User: The target is TsaE from Caldicellulosiruptor, a protein involved in making the tRNA modification threonylcarbamoyladenosine.

Target sequence: MKDLISYSYDETLSIGYKIGKNLFKGAIVTLHGDLGSGKTALARGIAKAFSIDDISSPTFTIFHIYDGKLPVYHFDIYRIEEDDLEDIGYEEYFYNDGVTLIEWADKLKRLYPKECLRIVIEKLDSNVRKIILEGIGDKYKRIEDVVEKDEDFGD

Starting nanobody: QLQLVESGGGLVQPGGSLRLSCEASGSIDGILYTAWYRQAPGKQRELVAWILNNGIINYADSVKGRFTISRDNAKNTVYLQMNSLRPEDTAIYYCAARREVEDGSEKHWGKGTPVTVSS

Modelled complex:
Amino acid sequence: MKDLISYSYDETLSIGYKIGKNLFKGAIVTLHGDLGSGKTALARGIAKAFSIDDISSPTFTIFHIYDGKLPVYHFDIYRIEEDDLEDIGYEEYFYNDGVTLIEWADKLKRLYPKECLRIVIEKLDSNVRKIILEGIGDKYKRIEDVVEKDEDFGD
Amino acid sequence: QLQLVESGGGLVQPGGSLRLSCEASGSIDGILYTAWYRQAPGKQRELVAWILNNGIINYADSVKGRFTISRDNAKNTVYLQMNSLRPEDTAIYYCAARREVEDGSEKHWGKGTPVTVSS
Repeated sequence: MKDLISYSYDETLSIGYKIGKNLFKGAIVTLHGDLGSGKTALARGIAKAFSIDDISSPTFTIFHIYDGKLPVYHFDIYRIEEDDLEDIGYEEYFYNDGVTLIEWADKLKRLYPKECLRIVIEKLDSNVRKIILEGIGDKYKRIEDVVEKDEDFGD
Repeated sequence: QLQLVESGGGLVQPGGSLRLSCEASGSIDGILYTAWYRQAPGKQRELVAWILNNGIINYADSVKGRFTISRDNAKNTVYLQMNSLRPEDTAIYYCAARREVEDGSEKHWGKGTPVTVSS
């Protein structure tokens, strides 16, 4: 588990981009934090690593598919239940040919990924965010190390 | 309140076609998805087709290639075109929708429309 501090929207995007560059086919990222914490900004940064220019946040959205270097499957499950996710056929997206980003993943019980990159975003101030990375599984723990190295060199 | 009214069910021969309609009225703002479910006698209710507010669609494997879900936003109506009907498609078909509320969502169900596929 590694902690990062972001002092701006652009820095949050940059952290997301660094994370995205280290993701792999079939990877799952869970994004945690309150409304307005910066989860969508971080997801946007991750998507840029796959040549996706922007992630839309349309009103009443549950699930988006973005076509990039790898597909990005973006779930926002704030307003649905776990049974809805089963009905949508989540297996076609999770663990498959792309990268899956899940906002509000704490609502999952049975369907919570056994291995994933867990990201917690906490708002510390209007522009300041604490970003906590936890790799669950060997491939994801490697991402923690790479991001920490970049932070050390970025001084 | 969101209200869902199904229509278009009936008796049809194997190989025939029916078009089901689900008209939404009342509190129609904030619909996240609309779906068709079906329940045959003695069986559990199962998903048939699902359409998200952004147009992403999913079908149960048993109906892929035979059924088509679509939406007409001007009429607040979701359709299920059922082609190449089989006796095992016999069921009560229910329209359901999930609607956003202040801190979550509510799932609403129609009363259902019966479909019988028989010689």

Where does the nanobody sit?

Model: Its modelled site has a hydrophobic patch of target Phe60, Ile62, Phe63, Ile65 and Ile88, a helix bearing acidic Asp84 and Asp87, and a loop carrying Arg79. All structures and outcomes here are computed, not measured. Residues are numbered sequentially along each chain, with no antibody numbering scheme.

User: The first swap is E100A in CDR3. Binder Glu100 lies against target Arg79 and forms a salt bridge with it. What happens?

Model: Predicted binding is stronger than for the starting nanobody, so this design becomes the running best. Ala100 touches target Phe60 and Arg79. A small nonpolar group may suit this spot beside an aromatic ring, where a carboxylate would pay to shed its water.

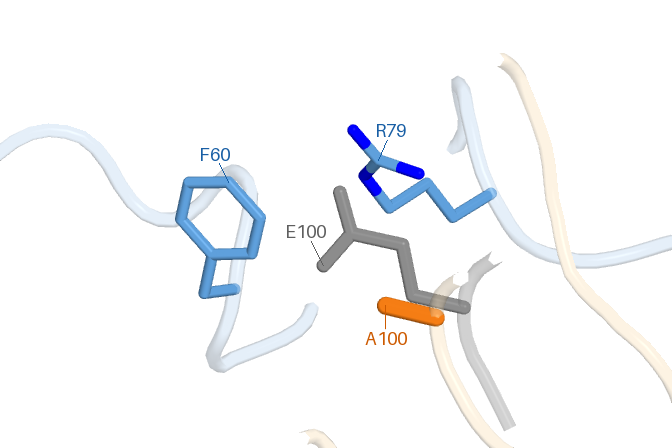
E100A is shown with target Phe60 and Arg79, with the old side chain gray, the new one orange and target residues blue. In every panel, a dashed line is a polar contact in that particular model; the text counts only contacts that most of the models share.

User: Next door, binder Val101 hydrogen bonds to target Arg79 through its backbone. What about V101T?

Model: The design scores level with the running best, and valine stays. Thr101 makes the same bond, which plausibly depends little on the side chain.

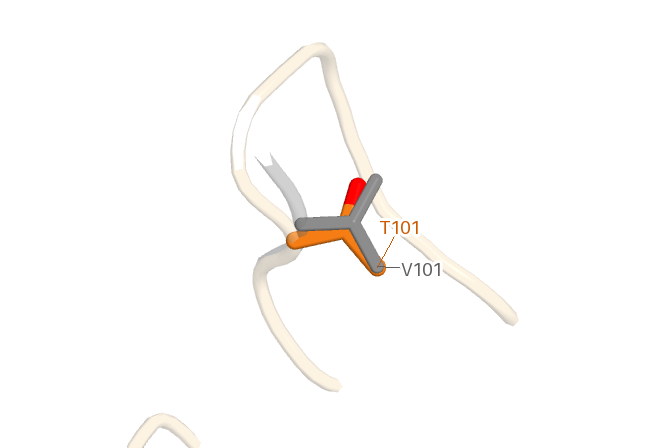
V101T is shown, with no target residue near enough to draw.

User: In CDR2, binder Ile56 rests on target Phe63 and Ile65. How does I56L fare?

Model: It is disfavored by the calculation and set aside. Leu56 meets the same partners, while binder Ala100 loses touch with target Phe60. The local contacts offer no clear explanation.

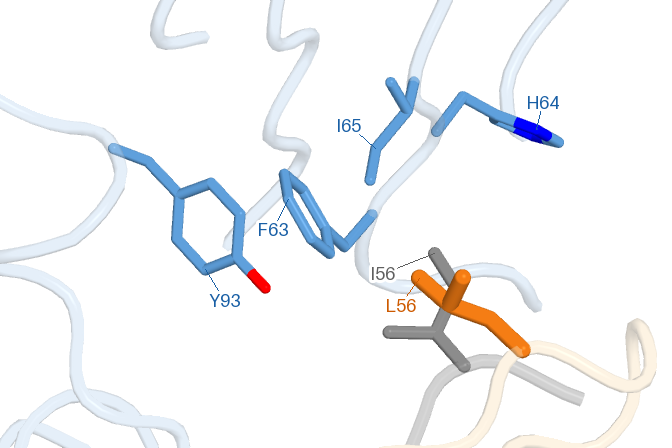
I56L appears beside target Phe63, His64, Ile65 and Tyr93.

User: Y33M/I56L pairs that swap with one in CDR1, where binder Tyr33 touches and hydrogen bonds to target Asp84. What is the result?

Model: This design is predicted to bind better, and both swaps join E100A in the running best. Met33 contacts target Ile62, Asp84 and Ile88, and Leu56 stays on target Phe63 and Ile65. Among other shifts, binder Asn58 trades its bond to the target Ile88 backbone for one to Glu92. Only Y33M separates this design from the previous one, so methionine appears responsible, perhaps because its flexible nonpolar chain fits between the isoleucines.

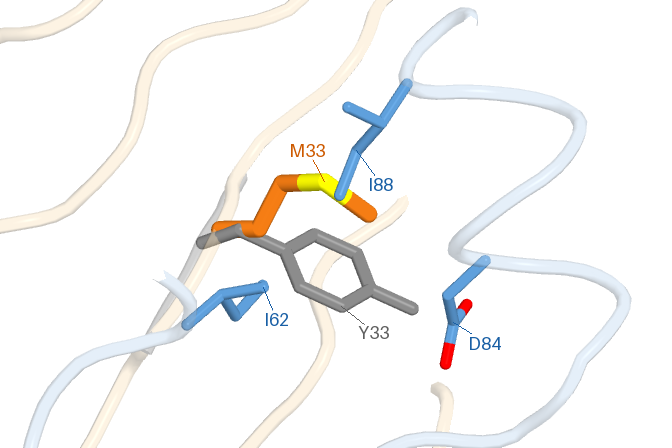
Y33M is drawn with target Ile62, Asp84 and Ile88.

User: Binder Arg98 in CDR3 forms a salt bridge with target Asp84. What does R98S do?

Model: The predicted effect is negative, so arginine remains. Ser98 finds no lasting partner, and binder Met33, Leu52 and Ser105 lose packing against target Asp84, Ile62 and Arg79, respectively. The long, positive arginine probably both answers the acid and steadies the surrounding interface.

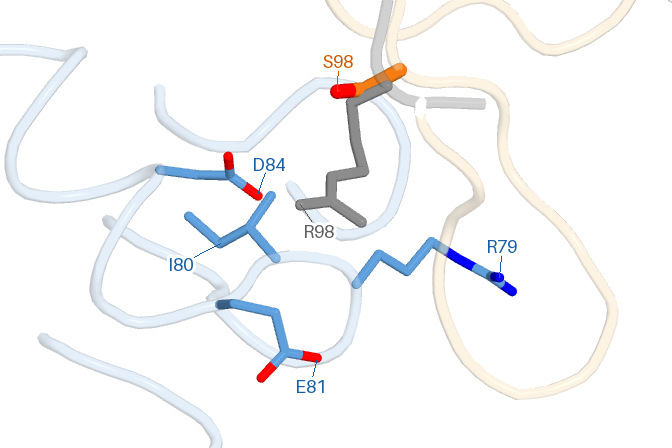
R98S is shown near target Arg79, Ile80, Glu81 and Asp84.

User: How about L56I/N58K in CDR2? Binder Leu56 covers target Phe63 and Ile65, and binder Asn58 hydrogen bonds to target Glu92.

Model: The pair scores below the running best and is dropped. Ile56 keeps the same neighbors. Lys58 forms a salt bridge with target Glu92, touches Ile88 and bonds to its backbone, while binder Trp50 loses its own bond to that backbone. Lysine may be displacing an existing interaction, though neither swap is isolated here.

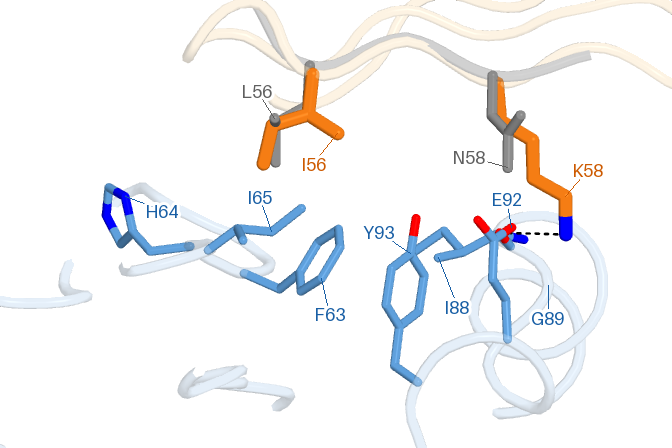
L56I/N58K appears with target Phe63, Ile65, Ile88 and Glu92 among the residues drawn.

User: Next is L32V/E102R. Binder Leu32 in CDR1 leans on target Phe60 and Arg79, while Glu102 in CDR3 only grazes that arginine.

Model: Predicted binding is much weaker, and neither swap is kept. Val32 retains only target Phe60, Arg102 brushes target Tyr78, and binder Met33 leaves target Asp84. Valine may be too short, or the added positive charge may be unwelcome near target Arg79. This design cannot separate the two.

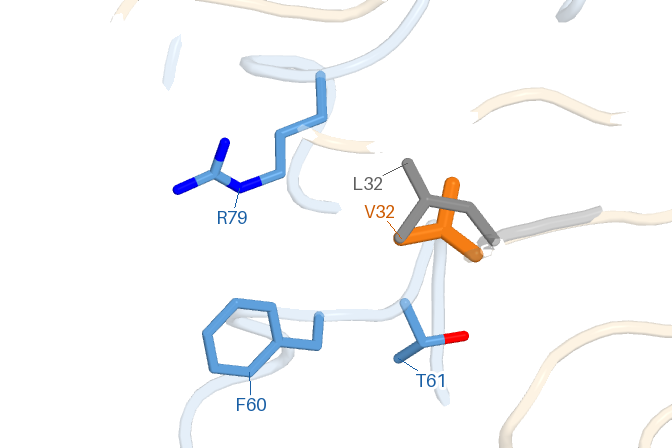
L32V is shown with target Phe60, Thr61 and Arg79.

User: Binder Trp50 in CDR2 sits against target Phe63 and Ile88 and hydrogen bonds to the latter's backbone. What comes of W50F?

Model: The design is predicted to bind worse, leaving the running best unchanged. Phe50 contacts target Asp87 and Ile88, and binder Met33 loses target Ile88. Phenylalanine lacks the indole's hydrogen bond donor, and its flat ring seems to offer too little in return.

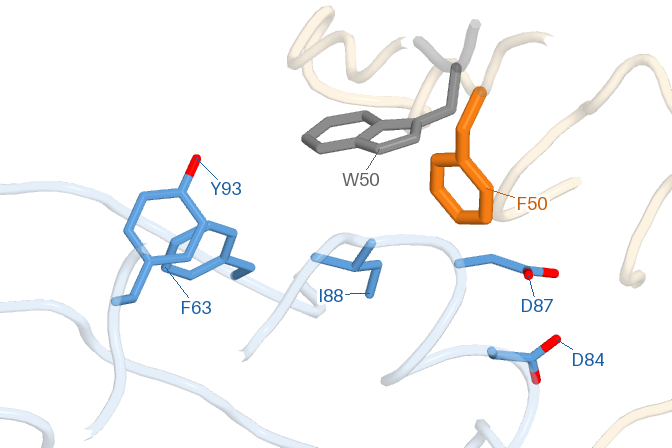
W50F is drawn among target Phe63, Asp84, Asp87, Ile88 and Tyr93.

User: And A100D/D103P in CDR3? Binder Ala100 touches target Arg79, and binder Asp103 hydrogen bonds to target Tyr78.

Model: The calculation disfavors the pair, so it is not carried forward. Asp100 gains a salt bridge to target Arg79, and Pro103 rests on target Tyr78. However, binder Val101, Gly104 and Ser105 all lose their hydrogen bonds with Arg79. Either swap could be reshaping the loop, and new bonds to target Thr61 and Glu81 apparently fail to compensate.

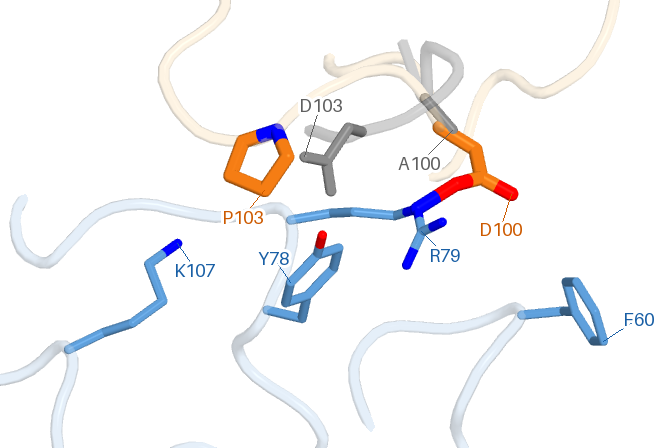
A100D/D103P is shown with the target's Phe60, Tyr78, Arg79 and Lys107.

User: W50I also replaces binder Trp50, with its packing on target Phe63 and Ile88 and its bond to the Ile88 backbone. How does it compare?

Model: It scores above the running best and takes its place. Ile50 lies against target Asp87 and Ile88. Binder Leu52 and Asn58 now reach Ile88 too, and Asn58 bonds to the target Asp87 backbone instead of Glu92, although binder Leu32 and Met33 give up some contact. Phenylalanine has the same partners as isoleucine, so shape probably matters: a compact, branched side chain may let its neighbors close in.

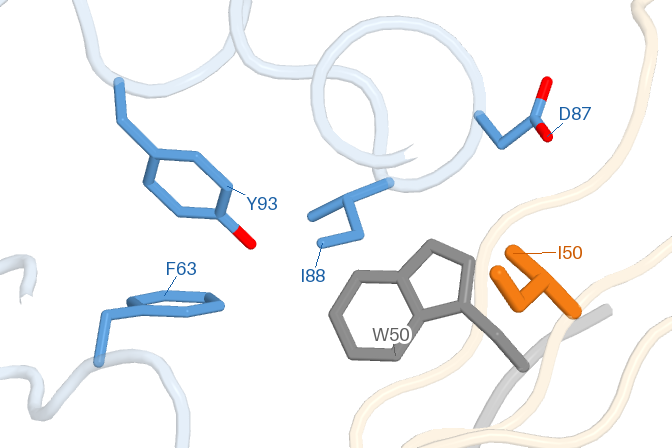
W50I appears beside target Phe63, Asp87, Ile88 and Tyr93.

User: Binder Lys107 in CDR3 makes only glancing contact with target Asp84 and Asp87. What does K107R change?

Model: Predicted binding is about the same, and lysine is retained. Arg107 forms a salt bridge with target Asp84, and binder Leu32 regains target Arg79. With binder Arg98 already paired to that acid, another cation may add little.

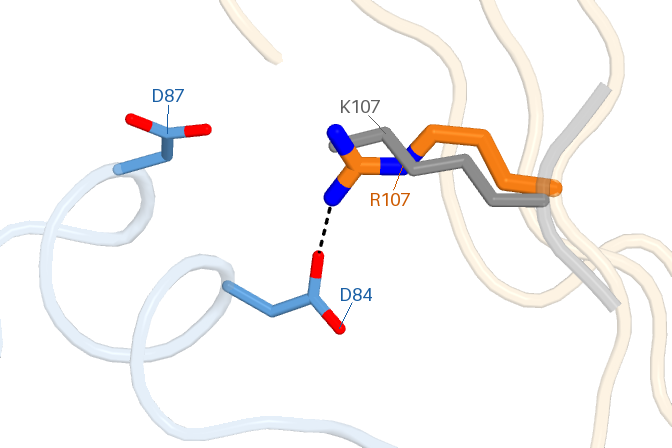
K107R is shown with target Asp84 and Asp87.

User: In CDR2, binder Asn54 hydrogen bonds to the backbone of target Phe63. What about N54L?

Model: The predicted effect is neutral, so the running best stands. Leu54 gives up the bond and settles against target Thr61. Binder Leu32 and Ala100 gain contacts while binder Ile50 loses target Ile88, and these changes may roughly cancel.

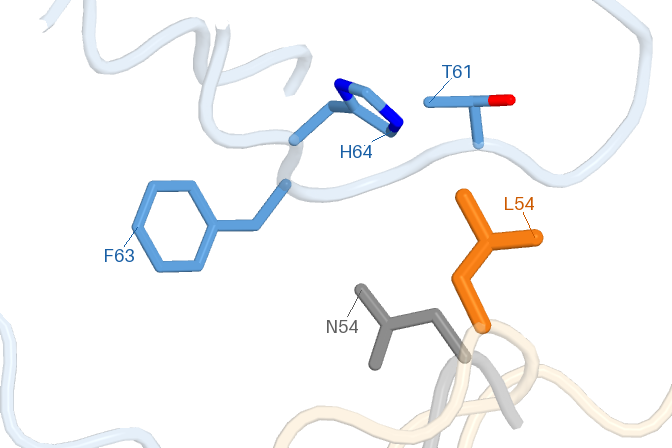
N54L is drawn near target Thr61, Phe63 and His64.

User: Binder Asn58 now bonds to the backbone of target Asp87 and touches Ile88. How does N58T do?

Model: It scores about even with the running best and is not adopted. Thr58 still touches target Ile88 and bonds to that residue's backbone instead. One small polar side chain seems able to stand in for another.

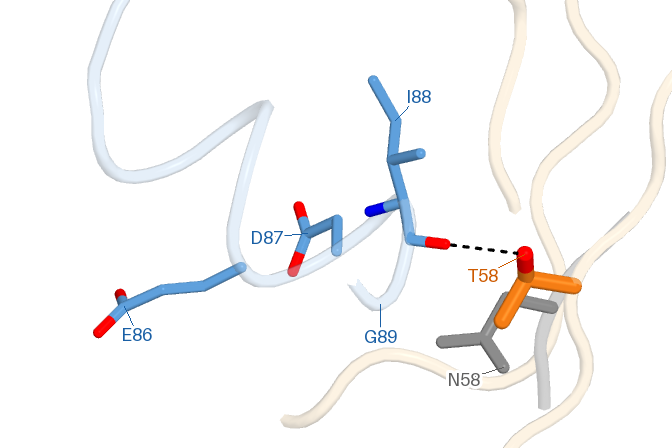
N58T appears with target Glu86, Asp87, Ile88 and Gly89.

User: And N58L, replacing the same asparagine at target Asp87 and Ile88?

Model: Here predicted binding is weaker, so asparagine stays. Leu58 touches target Ile88 without a hydrogen bond. Despite gains by binder Leu32 and Ala100, binder Leu52 loses Ile88, and binder Arg98 loses packing against target Ile80 and Asp84. Leucine seems to sacrifice the bond without finding new surface to cover.

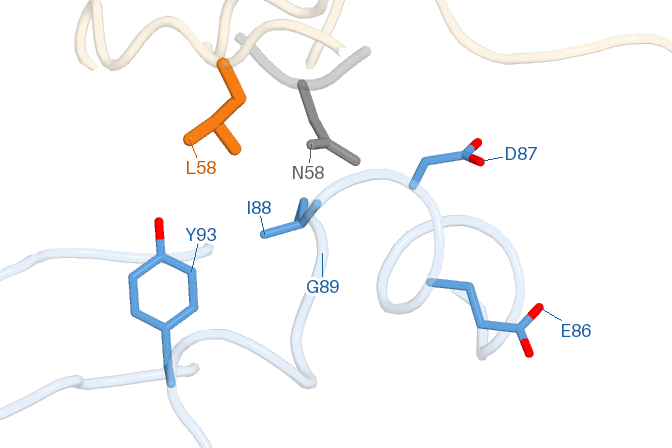
N58L is shown among target Glu86, Asp87, Ile88, Gly89 and Tyr93.

User: Consider R98D/G104A. Binder Arg98 lies along target Ile80 and Asp84, forming a salt bridge with the latter, and the backbone of binder Gly104 bonds to target Arg79.

Model: This design is predicted to bind far worse and is discarded. Asp98 puts a negative charge beside target Asp84, Ala104 scarcely reaches target Arg79, and binder Val101 also loses its bond there. Charge repulsion is a likely cause, consistent with R98S, but replacing the flexible glycine may also distort the loop.

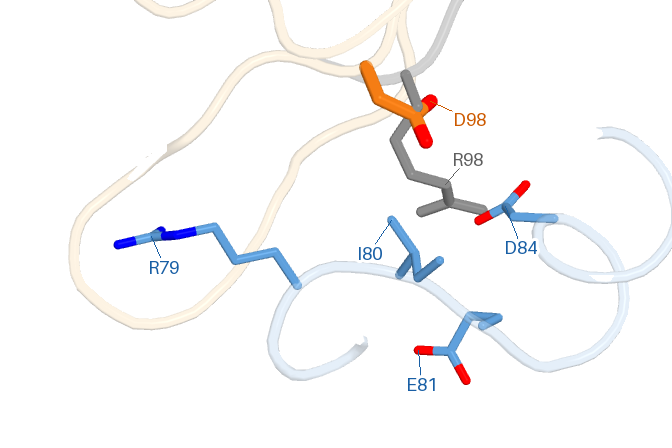
R98D is drawn with target Arg79, Ile80, Glu81 and Asp84.

User: What of I50W/D103G? Binder Ile50 contacts target Asp87 and Ile88, while binder Asp103 now only skims target Tyr78 and Arg79.

Model: The predicted effect is negative, and neither swap is taken up. Trp50 recovers target Phe63 and its bond to the Ile88 backbone, but binder Leu52 and Asn58 come away from Ile88. Gly103 stays at the fringe. This largely reverses the rearrangement seen with W50I, which points to tryptophan, though glycine could contribute.

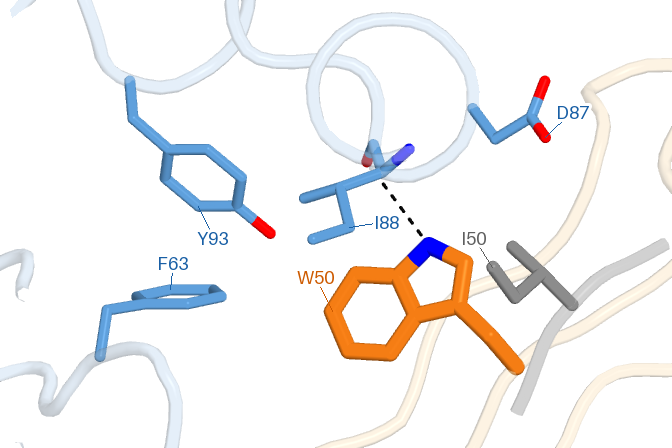
I50W is shown beside target Phe63, Asp87, Ile88 and Tyr93.

User: N58F replaces binder Asn58, with its bond to the target Asp87 backbone and its contact with Ile88. What is predicted?

Model: The calculation has no real preference, so the running best holds. Phe58 spreads across target Phe63, Ile88 and Tyr93, while binder Leu52 loses Ile88. The added aromatic contact may repay the missing hydrogen bond in a way leucine cannot.

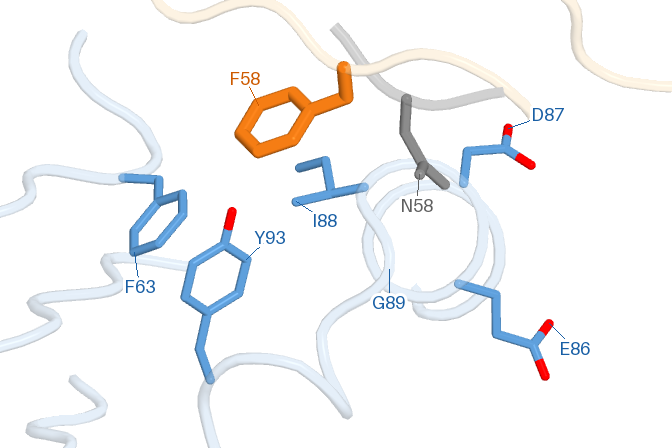
N58F appears with target residues including Phe63, Asp87, Ile88 and Tyr93.

User: Which design is best overall?

Model: It is Y33M/W50I/I56L/E100A, which is predicted to bind far better than the start and has a confidently modelled interface.

Final sequence: QLQLVESGGGLVQPGGSLRLSCEASGSIDGILMTAWYRQAPGKQRELVAIILNNGLINYADSVKGRFTISRDNAKNTVYLQMNSLRPEDTAIYYCAARRAVEDGSEKHWGKGTPVTVSS

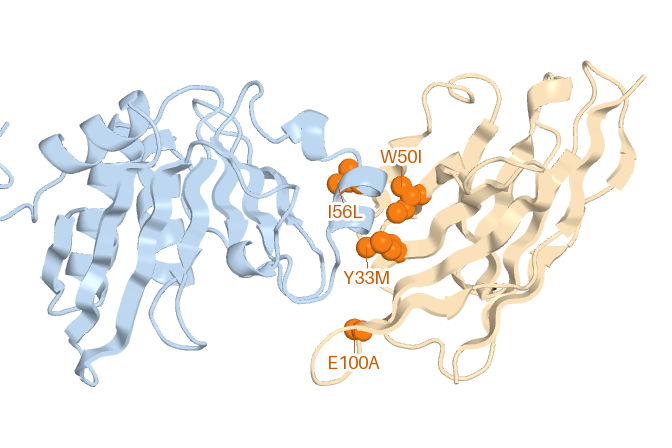
The whole final complex is shown with the target pale blue, the binder pale orange and side chains that differ from the start as orange spheres.

User: So what does this target want from a binder?

Model: Over the hydrophobic patch, the predictions favor aliphatic side chains: binder Leu32, Met33, Ile50 and Leu52. Binder Leu56 sits there too, but shows no advantage of its own over isoleucine. At the acidic helix, they favor a long, positive Arg98 facing target Asp84, while framework Tyr37 and Leu47, which are never varied, meet target Asp87.

Around target Arg79, the favored binder has a small Ala100 and a CDR3 loop that hydrogen bonds through Val101, Glu102, Gly104 and Ser105. Binder position 58 accepts either a small polar residue that reaches the target backbone or an aromatic ring that covers more surface.

The predictions argue against serine or an acid at binder position 98, aromatic rings at 50, leucine at 58, and combinations that loosen the hold on target Arg79. An extra salt bridge is no guarantee either, since no design that adds one scores above the running best.